The site on this target, a DUF6378 domain-containing protein from a marine sediment metagenome, poses a problem of mixed chemistry. Its helices expose aliphatic and aromatic side chains alongside arginine, lysine and aspartate, so a binder has to cover nonpolar surface while accommodating both signs of charge. The binder here is a helical miniprotein of 79 residues.

Target sequence: MGQKHIEFVFDDAKKTIIQRGEERDQPDGERTIPRCVTAFNAITGHKLSNCDGWLFMEVLKKCRSVQGAYKYDDYRDGLGYAALRAEEARMEEEERQSNATAEMPVLSEEDKRIKEQYGV

Starting binder: SERERRRRLFLRLARELARAAKDSEDGDGKLSPEEKAEAREEFRDYMDALFALLPSDLGEFDTPENRAEIYRIADEALA

Predicted complex (target, then binder):
């Protein structure tokens, strides 16, 4: 019984992340957590990364899971946020490597497209 | 004013967290009355945690007026 539920939780978290990602793949940047981070940094003067934002959501879900009645969604969502954080960390590492390569005379096309897209 | 600008940013932060709470309950974008109530309770837990964990950063916003406003914002986002 517990082993079947464990598999269901992973499958459900995966489906939820994929569905939410597809719904939020809009050019106007309707992603919630990065927008939260932007607003928080503007309010406080801190310089949190998007990885920090996903981590904060993991913490919030864990706080909920130990303070109230059992709610399955808290556990599934916490797992999903951990996966989203892992993806963000990978993308940030790839960006750092791409920027280091672009400062060398080697393929910098992605950096140029990114800068043009965001008006930097 | 800077105080007014910071308040608007705080309300935007609250709106995005309400959307995150909606996503926790949202299978296809339509929430039952029970799911809306659960999402609102989840949003309240988020805001309570933020105020408890970050009093020096966000405590100035922990007022009855702002709490009433963020719940109105949450109801709007959960609609």
């Amino acid at each position: 019984m517990g082993q079947k539920h464990i598999e269901f939780v992973f499958d459900d978290a995966k489906k939820t992340i994929i569905q939410r990602g597809e719904e939020r793949d809009q050019p106007d940047g309707e992603r919630t957590i990065p927008r939260c981070v932007t607003a928080f940094n503007a309010i406080t003067g801190h310089k949190l990364s998007n990885c920090d934002g996903w981590l904060f959501m993991e913490v919030l879900k864990k706080c909920r899971s130990v303070q109230g009645a059992y709610k399955y969604d808290d556990y599934r969502d916490g797992l999903g946020y951990a996966a989203l954080r892992a993806e963000e960390a990978r993308m940030e590492e790839e960006e750092r490597q791409s920027n280091a390569t672009a400062e060398m005379p080697v393929l910098s096309e992605e950096d140029k497209r990114i800068k043009e897209q965001y008006g930097v | 004013s800077e105080r007014e600008r910071r308040r608007r940013l705080f309300l935007r932060l609250a709106r995005e967290l309400a959307r995150a709470a909606k996503d926790s309950e949202d299978g296809d974008g339509k929430l039952s009355p029970e799911e809306k109530a659960e999402a609102r309770e989840e949003f309240r837990d988020y805001m309570d945690a933020l105020f408890a964990l970050l009093p020096s950063d966000l405590g100035e916003f922990d007022t009855p007026e702002n709490r009433a406003e963020i719940y109105r914002i949450a109801d709007e986002a959960l609609a």

All structures and outcomes below are computed, and none has been checked by experiment. Each trial makes a substitution in the parent, the best design up to that point, and is compared with it.

Ser24→Val, in the binder's first helix, comes out behind in the prediction. The serine hydrogen-bonds to the target's Lys61 and Asp77. Valine loses those bonds, resting against Asp77 and making backbone hydrogen bonds to the target's Arg20 and Arg76. A nonpolar side chain probably leaves the charged groups here short of a partner.

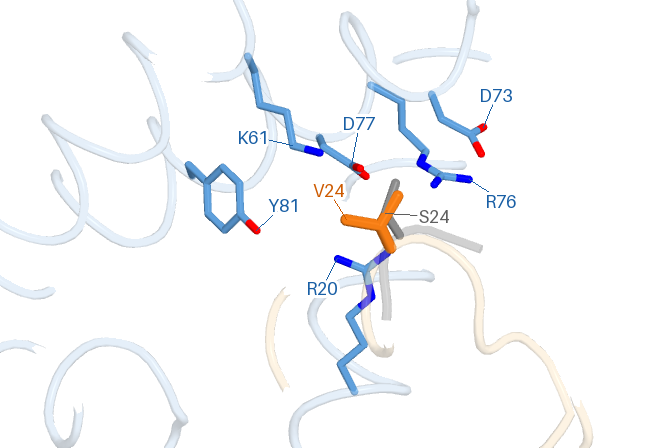
Ser24→Val near the target's Arg20, Lys61, Arg76 and Asp77, with the old side chain in gray, the new one in orange and target residues in blue. The close-ups each come from a single predicted structure, whose polar contacts are dashed; a bond that most other predictions lack is treated as absent in the text.

Glu41→Val, in the second helix, leaves predicted affinity essentially unchanged. Both side chains only graze the target's Arg64, so there seems to be little to gain or lose. The parent keeps its glutamate.

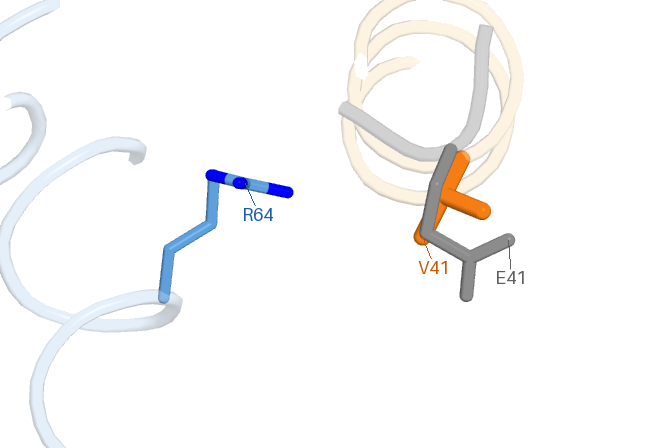
Glu41→Val beside the target's Arg64.

Leu9→Asp is predicted to be tolerated, with no real change. This first-helix leucine lies against the target's Ala42 and Ile43. Aspartate keeps the Ile43 contact, and the binder's Arg12 comes to rest on the target's Ala39. The position may be exposed enough to keep a charge solvated. The substitution is not carried forward.

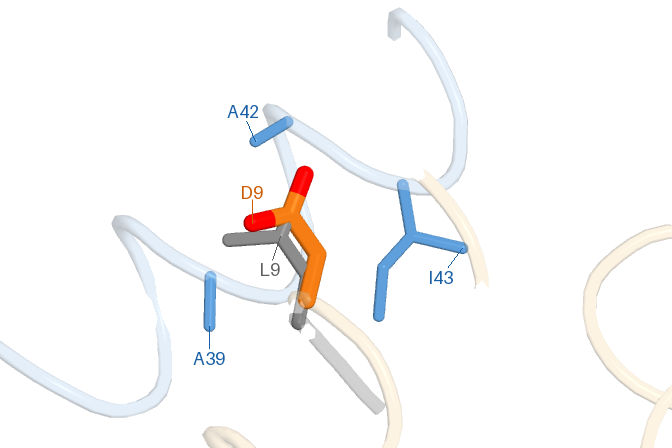
Leu9→Asp with the target's Ala39, Ala42 and Ile43.

With Tyr46→Glu, predicted affinity is far lower. From the second helix, the tyrosine covers the target's Met57 and Leu60 and hydrogen-bonds to Lys61, whereas the variant cannot be placed on the target with confidence. Glutamate could in principle pair with the lysine, but it presumably cannot replace the ring on the nonpolar surface.

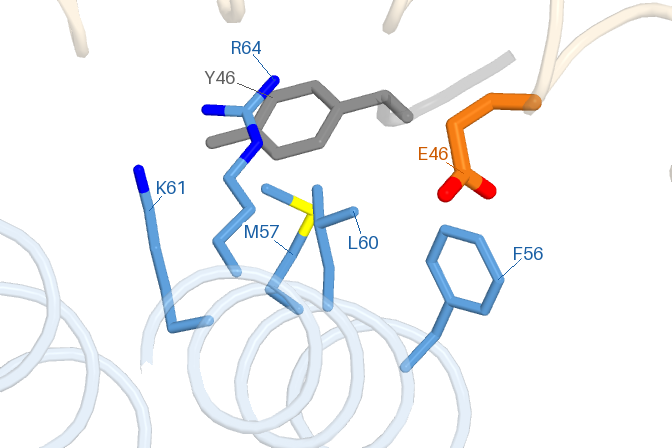
Tyr46→Glu with the target's Phe56, Met57, Leu60, Lys61 and Arg64.

Arg6→Tyr is predicted to be severely damaging. The arginine, near the start of the first helix, only brushes the target's Ile43, yet the tyrosine variant has no reliable binding pose. So slight a contact does not explain the size of the loss.

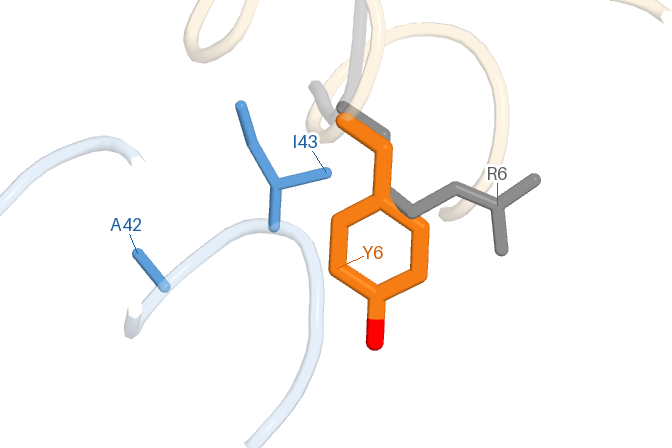
Arg6→Tyr near the target's Ala42 and Ile43, with the variant superimposed on the parent's pose.

Ala20→Tyr lowers predicted affinity. The alanine, in the first helix, hardly reaches the target's Thr32, Met57 and Tyr81. Tyrosine makes fuller contact, with Thr32 and Ile33, but finds no hydrogen bond. Its rigid ring may fit this partly polar space poorly.

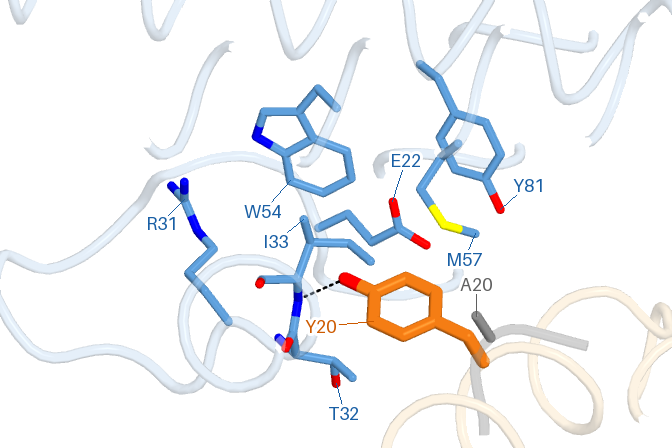
Ala20→Tyr among the target's Thr32, Ile33, Trp54, Met57 and Tyr81.

Asp45→Asn falls behind the parent in the prediction. The second-helix aspartate forms a salt bridge with the target's Arg64, which asparagine scarcely contacts. Since the side chains are almost the same size, the missing charge is the likely cause.

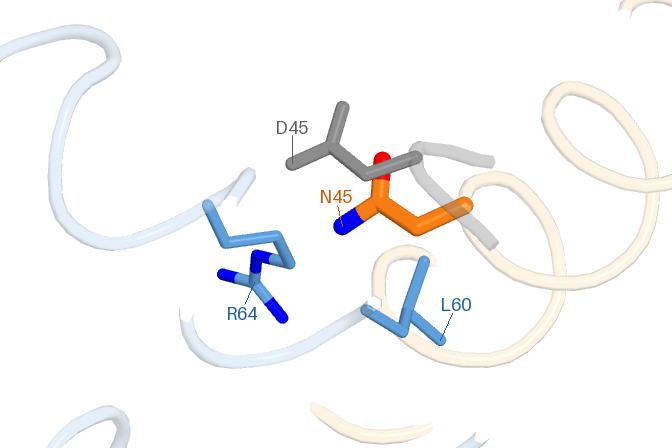
Asp45→Asn with the target's Leu60 and Arg64.

Predicted affinity is much lower for Phe10→Ile. This first-helix phenylalanine is only marginally in contact with the target's Ile43. Isoleucine sits more firmly against that residue, but Phe61, in the binder's third helix, loses its own contact with it. Phe10 may serve mainly to hold the binder's helices in position.

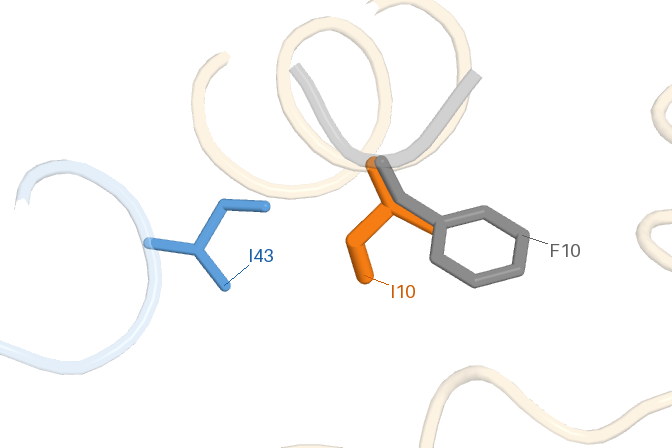
Phe10→Ile beside the target's Ile43.

Ser24→Glu comes out ahead in the prediction. In place of the serine's hydrogen bonds to the target's Lys61 and Asp77, glutamate forms a salt bridge with Lys61, lies against Tyr81 and hydrogen-bonds to it. Its backbone also bonds to the target's Arg20. These gains apparently outweigh having its charge near Asp77, and the binder's Asp28 near the target's Glu23. Together with the valine result, this suggests that the position needs a polar group able to engage Lys61. The Glu24 design becomes the parent.

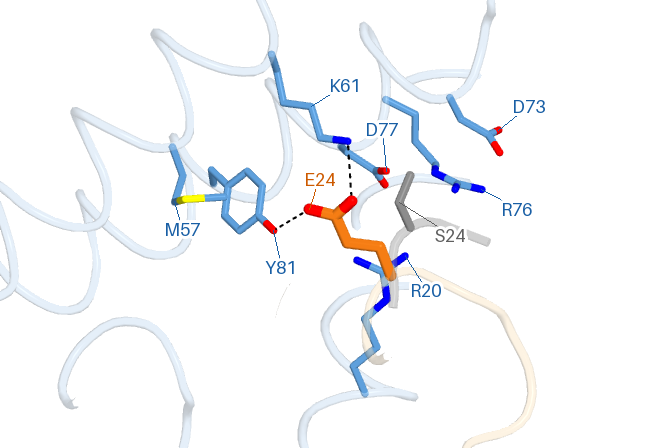
Ser24→Glu with the target's Arg20, Lys61, Asp77 and Tyr81.

Phe10→Tyr is predicted to be damaging. Either ring just skims the target's Ile43, and the binder's Asp28 moves away from the like charge of the target's Glu23, so the contacts do not account for the loss. As isoleucine also fares poorly, the binder's own packing may depend on phenylalanine's shape and lack of polarity.

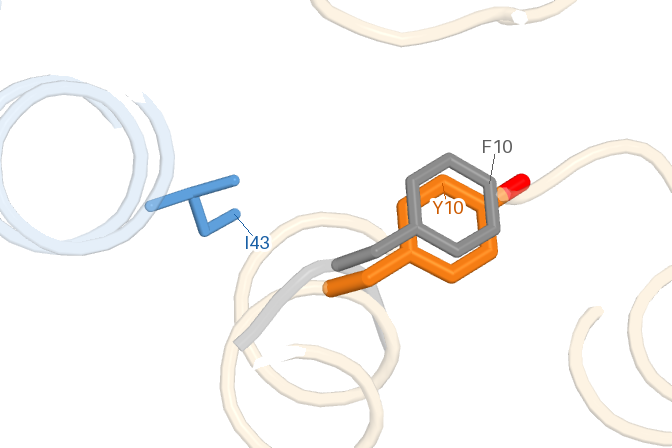
Phe10→Tyr next to the target's Ile43.

Glu16→Arg comes out far behind in the prediction. The glutamate, in the first helix, lies against the target's Arg35 and Cys36 and forms a salt bridge with Arg35. Arginine keeps the packing and hydrogen-bonds to the Arg35 backbone, but sets positive charge against positive charge. The binder's Arg19 shifts away from Arg35 and onto the target's Thr32. Turning attraction into repulsion probably dominates the result.

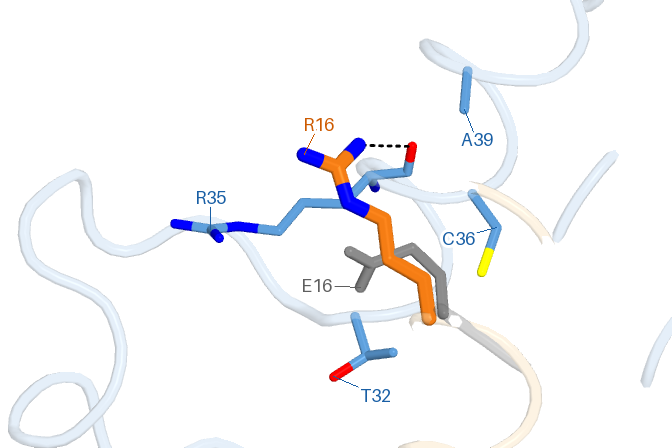
Glu16→Arg with the target's Thr32, Arg35, Cys36 and Ala39.

For Leu13→His, predicted affinity drops sharply. The leucine sits mid-way along the first helix against the target's Cys36, and with histidine the complex can no longer be modelled confidently. A flat, polar ring is likely a poor match in both shape and chemistry.

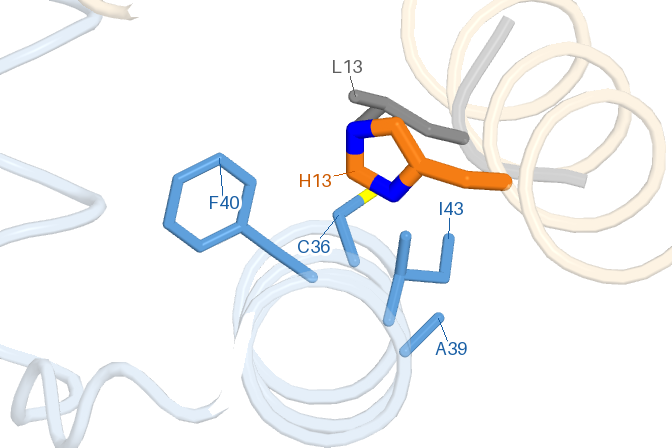
Leu13→His with the target's Cys36, Ala39, Phe40 and Ile43.

Asp57→Thr is predicted to be highly damaging. From the third helix, the aspartate rests on the target's Thr44 and hydrogen-bonds to His46 in a target loop. Threonine loses that bond and keeps only a faint contact with Thr44, while the binder's Phe61 comes off the target's Ile43. The carboxylate appears to secure this end of the interface.

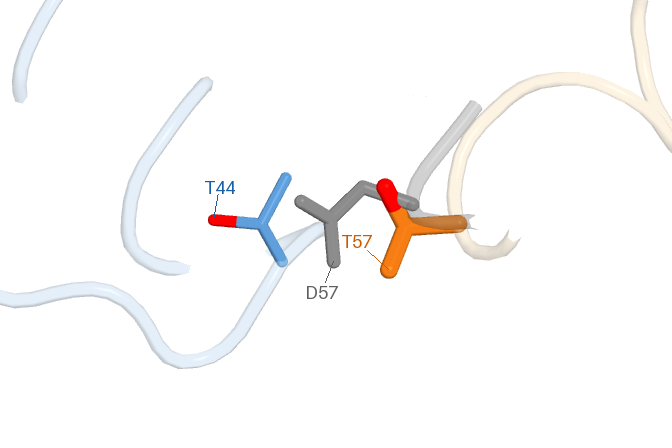
Asp57→Thr near the target's Thr44, with the parent superimposed on the variant's pose.

Arg6→Ala gives lower predicted affinity. Alanine brushes the target's Ile43 much as arginine does, and the binder's Asp28 leaves the vicinity of the target's Glu23. Neither observation explains the outcome. Both a small and an aromatic replacement fall short, so arginine's flexible reach or its charge may matter.

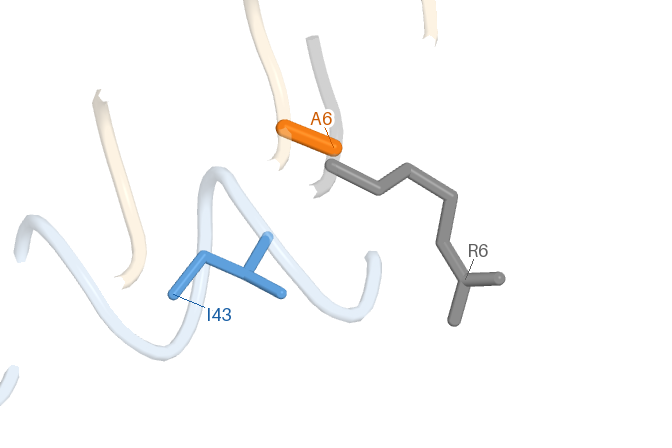
Arg6→Ala beside the target's Ile43.

Leu13→Tyr ends up far behind the parent in the prediction. The leucine's contact with the target's Cys36 gives way to a complex with no dependable pose. Tyrosine and histidine both bring a rigid ring with a polar group, which suggests that this spot suits a compact aliphatic side chain.

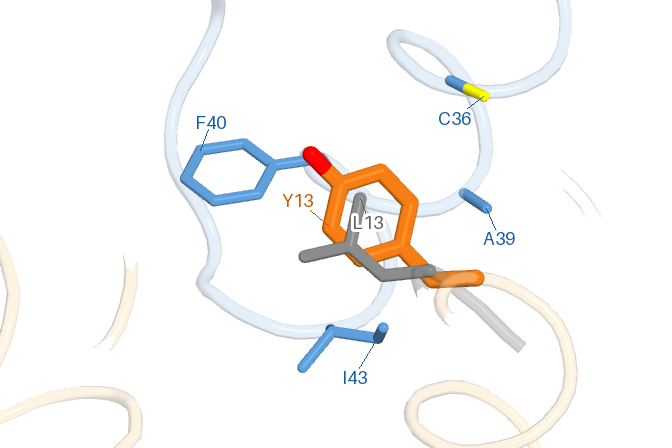
Leu13→Tyr among the target's Cys36, Ala39, Phe40 and Ile43.

Predicted affinity is lower with Leu17→Phe. This leucine, a helical turn beyond Leu13, also contacts the target's Cys36. Phenylalanine keeps that contact and reaches the target's Phe56, while the binder's Leu13 picks up the target's Ala39. The added contacts do not explain a loss, though the larger ring may strain the fit.

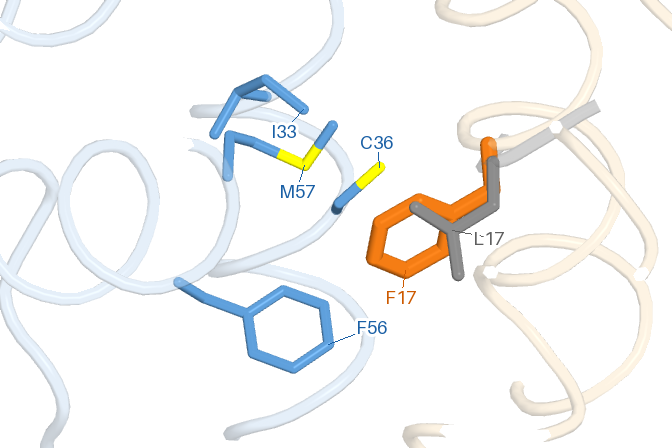
Leu17→Phe with the target's Ile33, Cys36, Phe56 and Met57.

Leu53→Glu is predicted to be very damaging. At the end of the second helix, leucine lies against the target's Phe56, whereas glutamate makes no persistent contact. Elsewhere, the binder's Tyr46 loses its hydrogen bond to the target's Lys61, the binder's Glu42 moves away from the target's Asp74 and Asp77, and the binder's Asp23 gains a hydrogen bond to the target's Thr32. Placing a charge by the aromatic surface seems to shift the binder's whole seating.

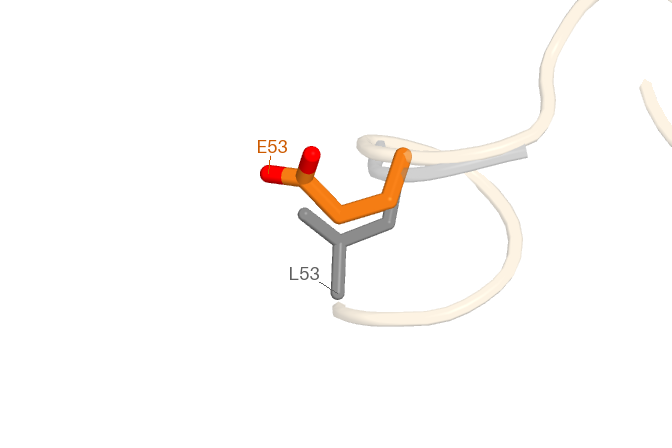
Leu53→Glu, with the parent superimposed on the variant's pose and no target residue near enough to be drawn.

Ala20→Gln is predicted to be advantageous. Where the parent's alanine only grazes the target's Thr32 and Ile33, glutamine hydrogen-bonds to Thr32 and Tyr81 and lies against Ile33 and Met57. The binder's Leu13, Glu16 and Leu17 leave the target's Cys36 and settle on its Phe40, Thr32 and Met57, respectively. Unlike tyrosine, glutamine is slim and flexible, which probably lets it fill the space and satisfy the polar groups around it. The substitution is kept.

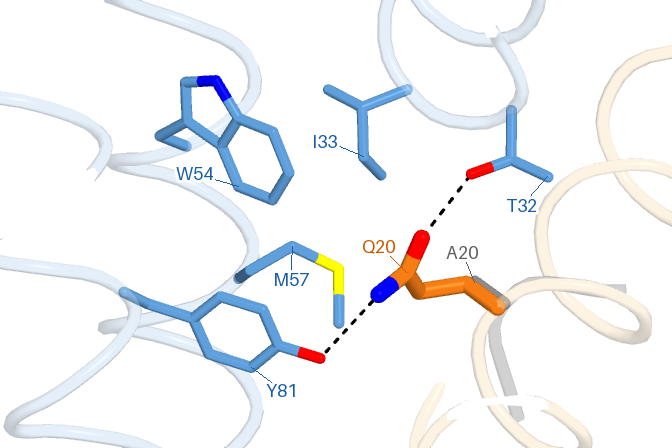
Ala20→Gln with the target's Thr32, Ile33, Trp54, Met57 and Tyr81.

The best design overall is the starting binder with Ser24→Glu + Ala20→Gln. It comes out far ahead of the start in the prediction, and its interface is modelled with confidence.

Final binder: SERERRRRLFLRLARELARQAKDEEDGDGKLSPEEKAEAREEFRDYMDALFALLPSDLGEFDTPENRAEIYRIADEALA

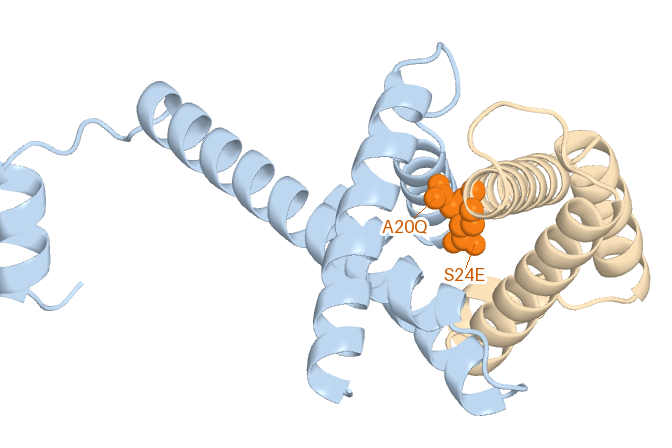
The final complex, with the target in pale blue, the binder in pale orange and the side chains that differ from the start as orange spheres.

On this target, the predictions favor a closely fitted nonpolar center. The binder's Leu13 and Leu17 meet the target's Phe40 and Met57, and both do better as leucine than as the rings tried. The binder's Tyr46 covers the target's Met57 and Leu60 while bonding to Lys61, and neither it nor Leu53 accepts glutamate.

Around that center, the predictions favor polar side chains with specific partners. Binder position 20 calls for a flexible amide that reaches the target's Thr32 and Tyr81. Acidic side chains suit binder positions 16, 24, 45 and 57, which face the target's Arg35, Lys61, Arg64 and His46, respectively. Phe10 is best retained despite its slight contact, as is Arg6, which hydrogen-bonds to the backbone of the target's Ile43 in the final model. Binder positions 9 and 41 each tolerate the substitution tried. The changes to avoid are a positive charge facing the target's Arg35, the loss of a paired carboxylate, a charge against the nonpolar center, and aromatic bulk at binder positions 6, 13, 17 and 20.